Interviewer: The target is inorganic triphosphatase from Bacteroidota: MNLIDKYGSSDKYGLRIQQGRYYSMKKEIERKFLVTGEYQSKAFAQNKIKQGYLCRSSGRTVRIRISNEKGYLTIKGASDASGMERYEWEKEIPLSEAGELMELCEPGTIDKTRYLIQNGKHLFEVDEFHGENQGLVIAEIELASKNETFILPDFIGEEVTGDRRYYNSQLTKQPFTTW

The starting nanobody, numbered sequentially along its chain, is: QVQLVESGGGLVQAGGSLRLSCAASGNISNVYAVGWYRQTPGSQRELVATILNLFTSSAGNTNYVDSVKGRFTISGDNAKNTVYLQMSSLKPEDTAVYYCNLVLGVDPKYNFYQYWGQGTQVTVSS

The two are predicted to dock like this:
């Protein structure tokens, strides 16, 4: 029994309404890659992201994220043995509250631009990091199952799925520019 | 469940103009993005222009590939559930099949469904 079955159900899109706000609870299955090619002109959208962590210990995180004009509270569990799968709970919160909670986060923040790129029937998220992580570009794809196939875009380089150095929470402790 | 029908393609001389239309029907609640892509034989389909949150009360952000900036304009008519691509100062290298694309969802991270039209040929003669 997964956490969604134990604590509630989700609609077709994984969204629920609680007290007039949307939230999600799911197993996130994703793969991560370094980027070696051009990506910016391929994006149909981009999001400016700033985030910090209220808790980042032992592979569990409590994250505050501001994405464009929206705030989010996210709780992630530990990665499984494959490095691909984590439980995720996420709820949109008022932008003003996200701003206030950001002041309570542990030292170290993530500042990145997320480019959204269609590739076949899949969405790639290409994160271009700024500030203390400048020079880092990571592509991510979320999958319905660990065995799902997808078309490799021409901008994709080495797969880094499960490499904890590239986790956003770890990048707040050991920024890319210090590697 | 969602259907997209493109129109407005054809033959045009270099320097000329065309307006492409894409009429959407079916359940189009929660549209995240609408866009135009184009493809030439032997190439991958490439993004031309997008508009976010079309068919809502707010005009969305637009984005264009560099090669068409200043020449192409994406827009929508919410009353008709239609998106347009106004193309001007057309060049022979704009010759392609143009496809309308619709992305459904409140947030593509959690729900990403896409639909494509059949395509419409644009041919720009020199």
């Amino acid at each position: 029994m997964n956490l969604i079955d134990k604590y509630g159900s989700s609609d077709k899109y994984g969204l629920r309404i609680q007290q007039g706000r949307y939230y999600s609870m799911k197993k996130e299955i994703e793969r991560k890659f370094l980027v070696t090619g051009e990506y910016q002109s391929k994006a149909f959208a981009q999001n400016k992201i700033k985030q910090g962590y209220l808790c980042r210990s032992s592979g569990r995180t409590v994250r505050i994220r501001i994405s464009n004009e929206k705030g989010y509270l996210t709780i992630k569990g530990a990665s499984d043995a494959s490095g691909m799968e984590r439980y995720e709970w996420e709820k949109e919160i008022p932008l003003s509250e996200a701003g206030e909670l950001m002041e309570l986060c542990e030292p170290g923040t993530i500042d990145k631009t997320r480019y959204l790129i269609q590739n076949g029937k899949h969405l790639f998220e290409v994160d271009e990091f700024h500030g203390e992580n400048q020079g880092l570009v990571i592509a991510e794809i979320e999958l319905a199952s660990k065995n799902e196939t997808f078309i490799l875009p021409d901008f994709i380089g080495e797969e880094v799925t499960g490499d904890r150095r590239y986790y956003n929470s770890q990048l707040t402790k050991q920024p890319f520019t210090t590697w | 469940q969602v259907q997209l029908v493109e129109s407005g393609g054809g033959l045009v001389q270099a320097g000329g103009s065309l307006r492409l239309s894409c009429a959407a029907s079916g359940n189009i609640s929660n549209v995240y993005a609408v866009g135009w892509y184009r493809q030439t034989p032997g190439s991958q389909r490439e993004l031309v222009a997008t508009i976010l949150n079309l068919f809502t009360s707010s005009a969305g952000n637009t984005n264009y590939v560099d090669s068409v900036k200043g020449r192409f304009t994406i827009s929508g008519d919410n009353a008709k559930n239609t998106v347009y691509l106004q193309m001007s100062s057309l060049k022979p290298e704009d010759t392609a099949v143009y496809y309308c694309n619709l992305v459904l969802g409140v947030d593509p991270k959690y729900n990403f469904y896409q639909y494509w039209g059949q395509g419409t040929q644009v041919t720009v003669s020199s």

Designer: All structures and binding effects here are computed rather than measured, and could be mistaken.

Interviewer: Are P108G, Y110T and N111H, in the binder's CDR3, likely to strengthen binding?

Designer: Yes, likely, so this becomes the template, the design we build on. The pose shifts, and T110 gives up the tyrosine's packing on target L15, S24, K26 and E90. But where N111 hardly touched anything, H111 packs against and hydrogen-bonds to target K26, E88 and E142. Histidine can donate and accept hydrogen bonds, which may suit this charged patch, though no mutation is tested alone.

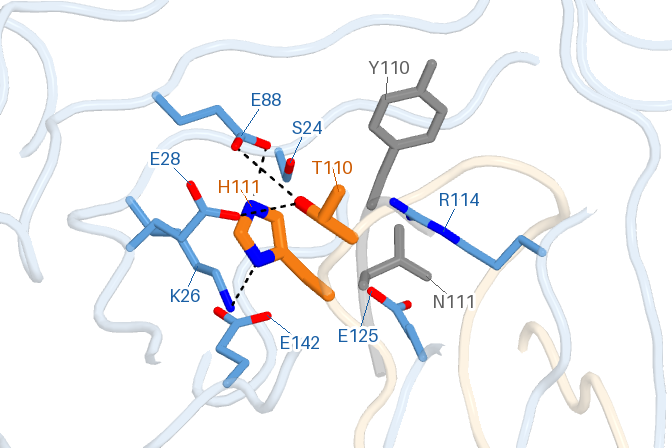
Y110T and N111H near target K26, E88 and E142, with old side chains gray, new ones orange and target residues blue. Throughout, dashed lines are the polar contacts of just the one model drawn; the description keeps to bonds found in a majority of the models.

Interviewer: If we make L104K, K109R and H111N in CDR3, do we lose affinity?

Designer: Yes, predicted affinity falls. N111 keeps the hydrogen bond to target K26 but loses both glutamates, a plausible cause. R109 trades target S24 for Y72, and position 104 makes no steady contact either way.

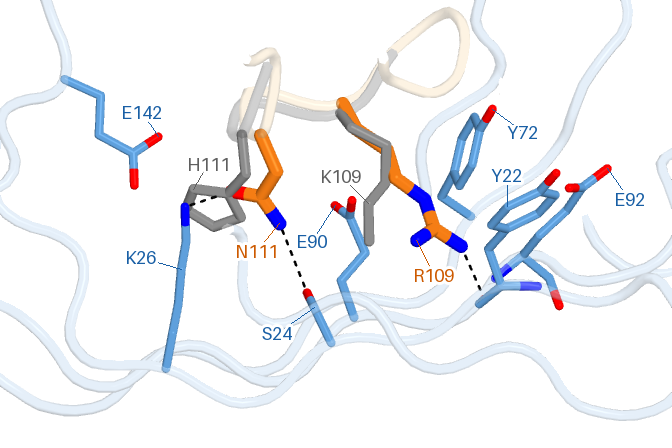
K109R and H111N near target S24, K26, Y72 and E142.

Interviewer: Should I expect V106Y, G108W and F112V in CDR3 to leave binding intact, or change it?

Designer: Expect a large change for the worse. No reliable pose emerges, so I can only guess: tryptophan may crowd the glycine's spot beside target Y72 and E90, or valine may not replace F112's packing on target L116 and L123.

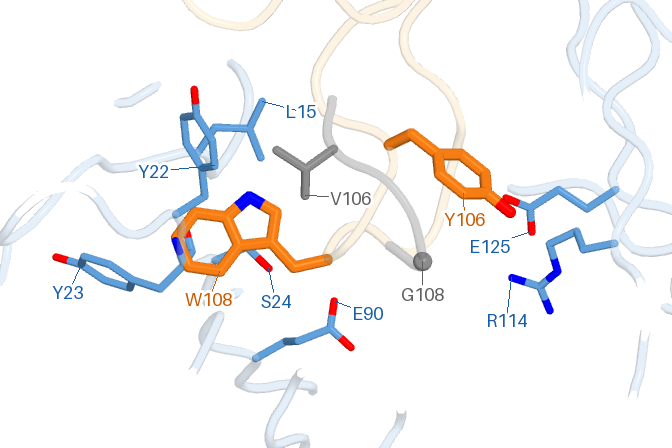
G108W and V106Y near target Y22, S24 and E90.

Interviewer: Is Y32F in CDR1, with V103I and F112Y in CDR3, likely to strengthen binding?

Designer: Yes, likely, and this is the new template. The hydrogen bond to target N47 passes from binder position 32 to Y112, whose ring still lies on target L116 and L123. F32 retains target A45 and L116, and I103 packs on target F44 as valine did. The binder's framework Q44 also gains contact with target G120 and I151.

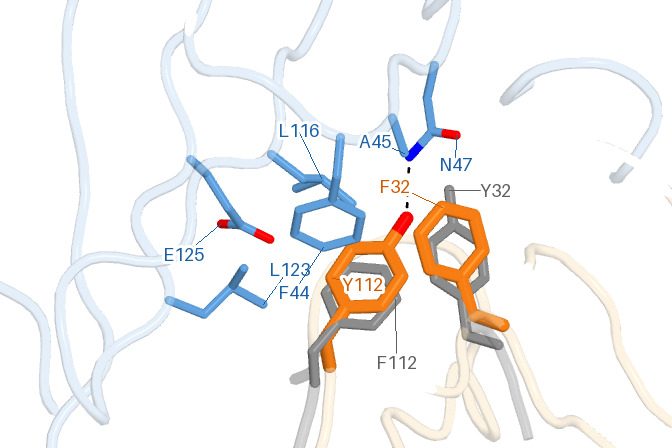
Y32F and F112Y near target F44, N47, L116 and L123.

Interviewer: If we make K109R, H111K and Y112R in CDR3, do we lose affinity?

Designer: No, predicted affinity is about the same, and the template stays. R109 forms salt bridges with target E28, E88 and E142, and K111 with E30, E125 and E140. However, H111's hydrogen bonds go, and R112 loses target N47 and L116. Gains and losses may cancel.

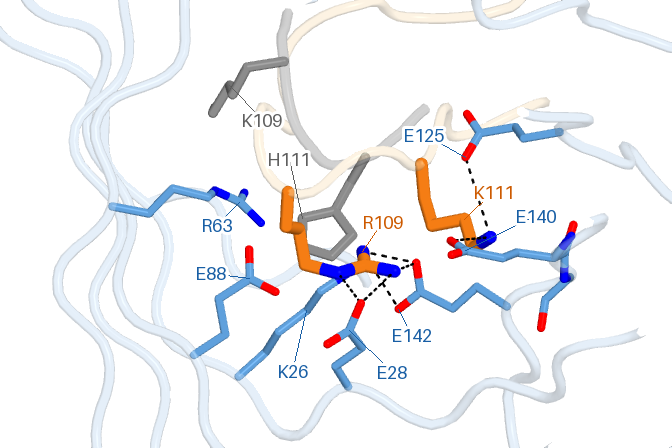
K109R and H111K near target E28, E88, E125 and E142.

Interviewer: Should I expect F32L in CDR1, with D107E and G108H in CDR3, to change binding?

Designer: Yes, it is predicted to be far worse, with no trustworthy pose. The mutations remove the ring lying on target A45 and L116 and enlarge two residues beside target Y72. This trial cannot separate those effects.

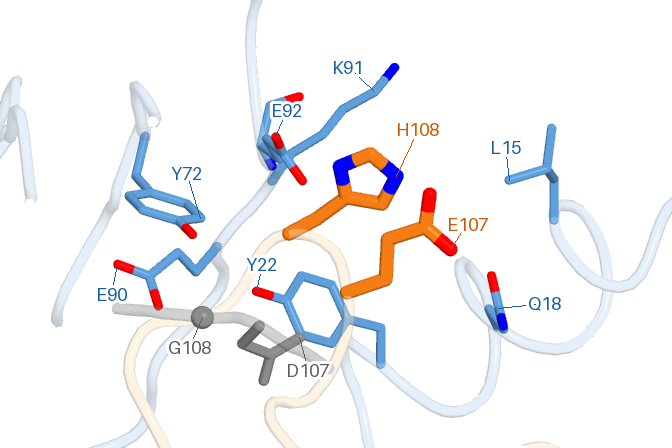
G108H and D107E near target Y72, E90 and E92.

Interviewer: Is A33W in CDR1, with N101I and K109F in CDR3, likely to strengthen binding?

Designer: No, it probably weakens it greatly, and the pose is uncertain. A33 and N101 only graze target F44 and Q118, respectively, while K109 lies against target E90. Added bulk or lost polarity could be responsible.

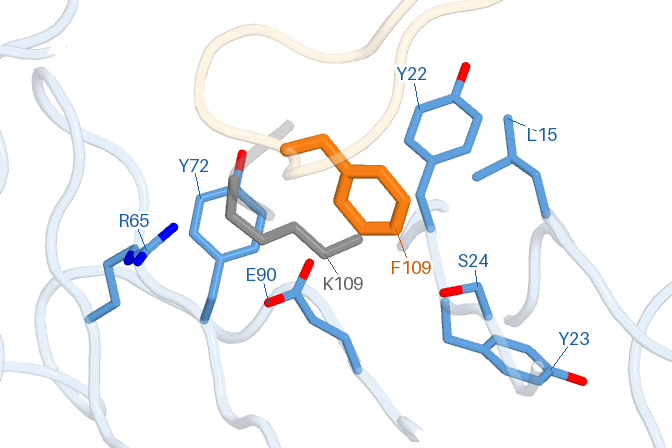
K109F near target R65, Y72 and E90.

Interviewer: If we make F32R in CDR1, with G108Y and H111N in CDR3, do we lose affinity?

Designer: Yes, predicted affinity falls sharply, again without a dependable pose. Each mutation is suspect: R32 brings charge to the nonpolar target A45 and L116, Y108 adds bulk, and N111 removes the histidine that bonds to target E88 and E142.

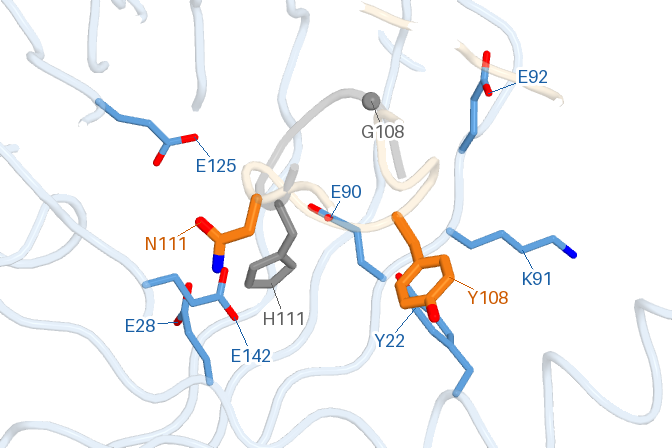
G108Y and H111N near target E28, E90 and E142.

Interviewer: Should I expect N101R alone, in CDR3, to leave binding intact?

Designer: No, expect it to be much worse, with no convincing pose. The asparagine's light touch on target Q118 doesn't explain that. Perhaps a long, charged side chain cannot fit at the base of the loop.

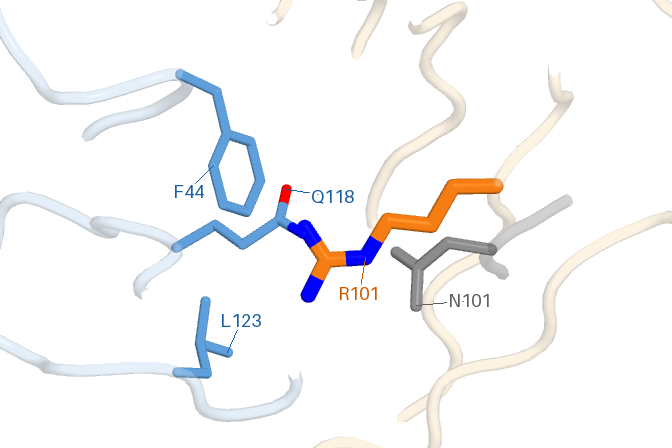
N101R near target F44, Q118 and L123.

Interviewer: Is I103V, reversing that CDR3 mutation, likely to strengthen binding?

Designer: No, it probably weakens it. Both residues pack on target F44, but with valine the binder's Q44 loses target G120 and I151, although binder N101 regains a hydrogen bond to target Q118. Isoleucine's extra carbon may seat the nanobody better.

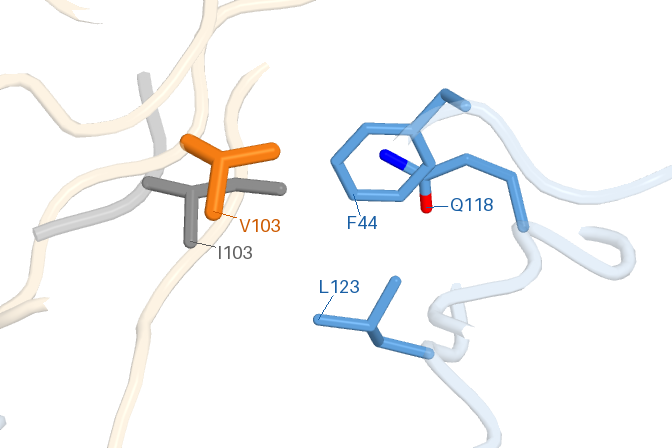
I103V near target F44, Q118 and L123.

Interviewer: If we make L52N in CDR2, with G108P and K109Y in CDR3, do we lose affinity?

Designer: Yes, the predicted loss is large. L52 packed on target F44 and A45, which polar N52 only brushes. P108 rests on target Y72, and Y109 leaves target E90 to lie on R65. Lost hydrophobic packing and a stiffer loop could both contribute.

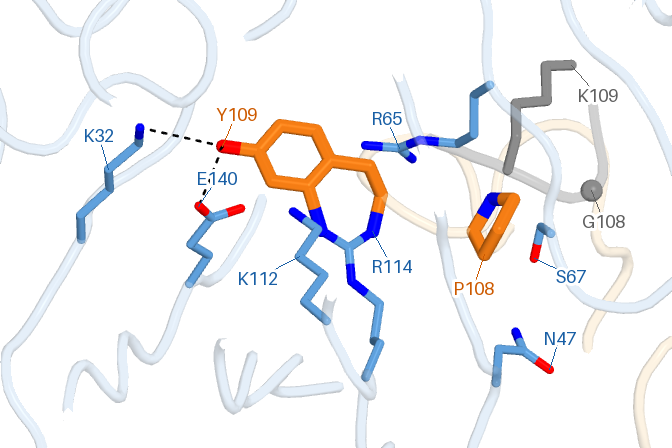
K109Y and G108P near target R65, S67 and R114.

Interviewer: Should I expect T50V in CDR2 to leave binding intact, or change it?

Designer: Change it for the better, by prediction, and it joins the template. Threonine made only faint contact with target F44, while valine packs against it. The two are similar in shape, so replacing a hydroxyl with a methyl probably suits that aromatic neighbour.

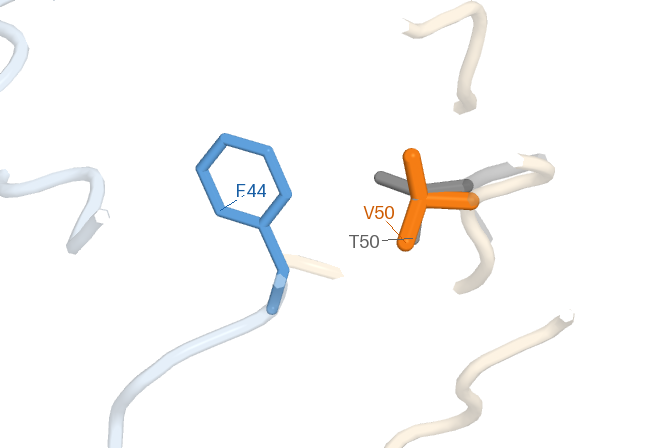
T50V beside target F44.

Interviewer: Is F32Y in CDR1, with I103L and K109N in CDR3, likely to strengthen binding?

Designer: No, probably neutral, so the template stands. Y32 hydrogen-bonds to target N47, L103 reaches target L123 as well as F44, and N109 trades target E90 for R114. But the pose shifts, and the binder's G108 and T110 lose backbone hydrogen bonds to target E92 and E90, perhaps offsetting the gains.

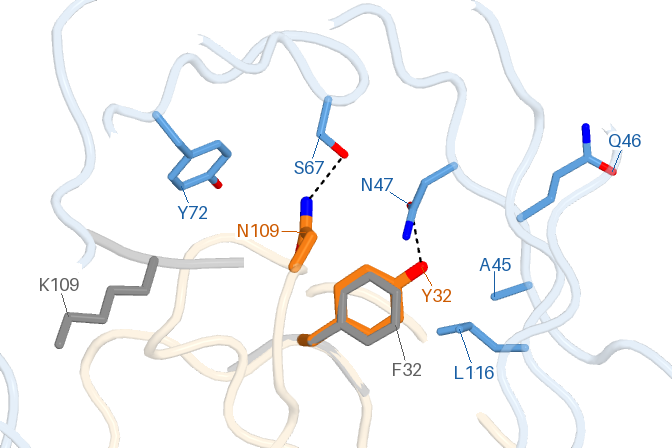
K109N and F32Y near target A45, N47, Y72 and L116.

Interviewer: If we make F32L alone, in CDR1, do we lose affinity?

Designer: Yes, predicted affinity drops steeply. F32 packed on target A45 and L116, whereas leucine holds no steady contact, and the binder's L52 loses A45 too. Hydrophobicity alone seems insufficient without an aromatic ring's reach. This mutation could also account for the earlier loss with D107E and G108H.

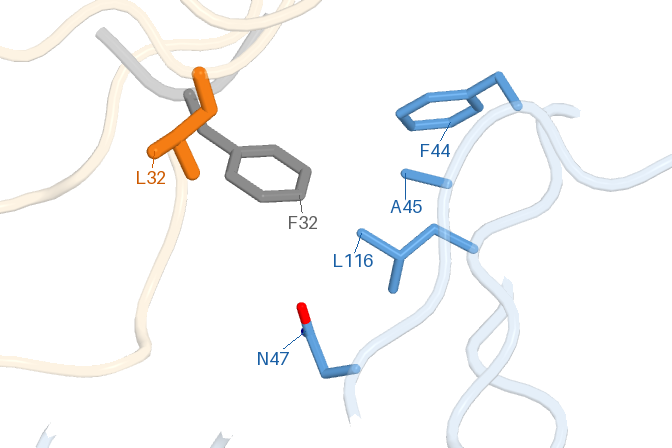
F32L near target F44, A45 and L116.

Interviewer: Should I expect T56S in CDR2, with L104K and G105T in CDR3, to change binding?

Designer: Yes, for the better, the prediction says, and all three enter the template. None touches the target steadily before or after, so contacts don't explain the gain. An effect on loop shape is possible.

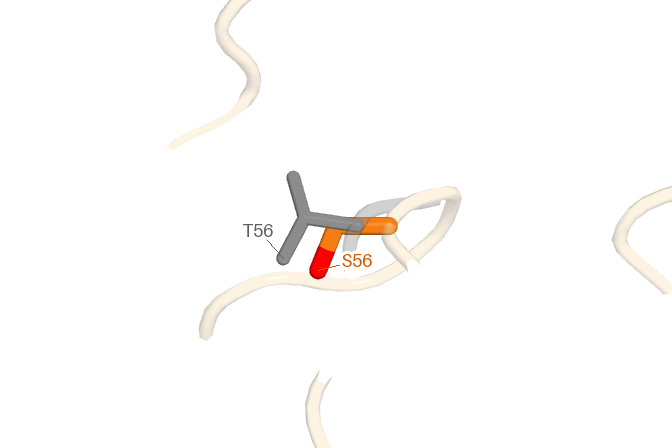
T56S, with no target residue close enough to be drawn.

Interviewer: Which design is best overall?

Designer: That one, predicted to bind far better than the start, with a confidently modelled interface. It carries Y32F, T50V, T56S, V103I, L104K, G105T, P108G, Y110T, N111H and F112Y: QVQLVESGGGLVQAGGSLRLSCAASGNISNVFAVGWYRQTPGSQRELVAVILNLFSSSAGNTNYVDSVKGRFTISGDNAKNTVYLQMSSLKPEDTAVYYCNLIKTVDGKTHYYQYWGQGTQVTVSS

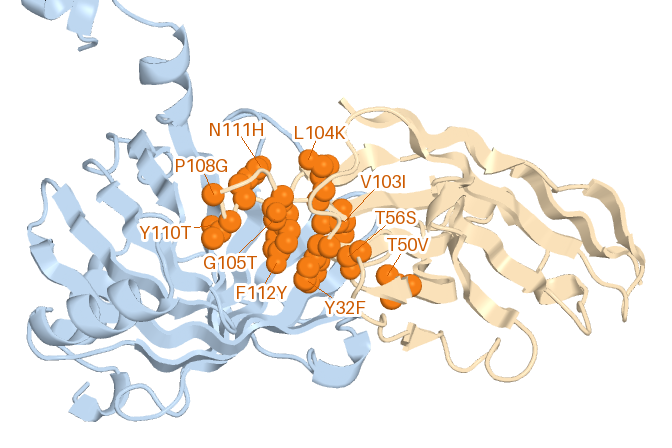
The final complex, with the target pale blue, the binder pale orange and side chains that differ from the start as orange spheres.

Interviewer: What does this target want from a binder?

Designer: The predictions favor hydrophobic cover for target F44, A45, L116 and L123. On the binder, that means an aromatic ring at 32, valine at 50, leucine at 52, isoleucine over valine at 103, and tyrosine at 112, which also bonds to target N47. Single mutations support the choices at 32, 50 and 103.

They also favor polar partners for the target's charged face: binder H111 at target K26 and E142, T110 at E90, and G108's backbone at E92. The binder's Y37, Q44, R45, Q114 and W116 cover target Q118 to K121.

Avoid leucine at binder position 32 and arginine at 101. Large rings at 108 and a return to asparagine at 111 also look unfavorable, though only tested in combination, and extra salt bridges do not guarantee a predicted gain.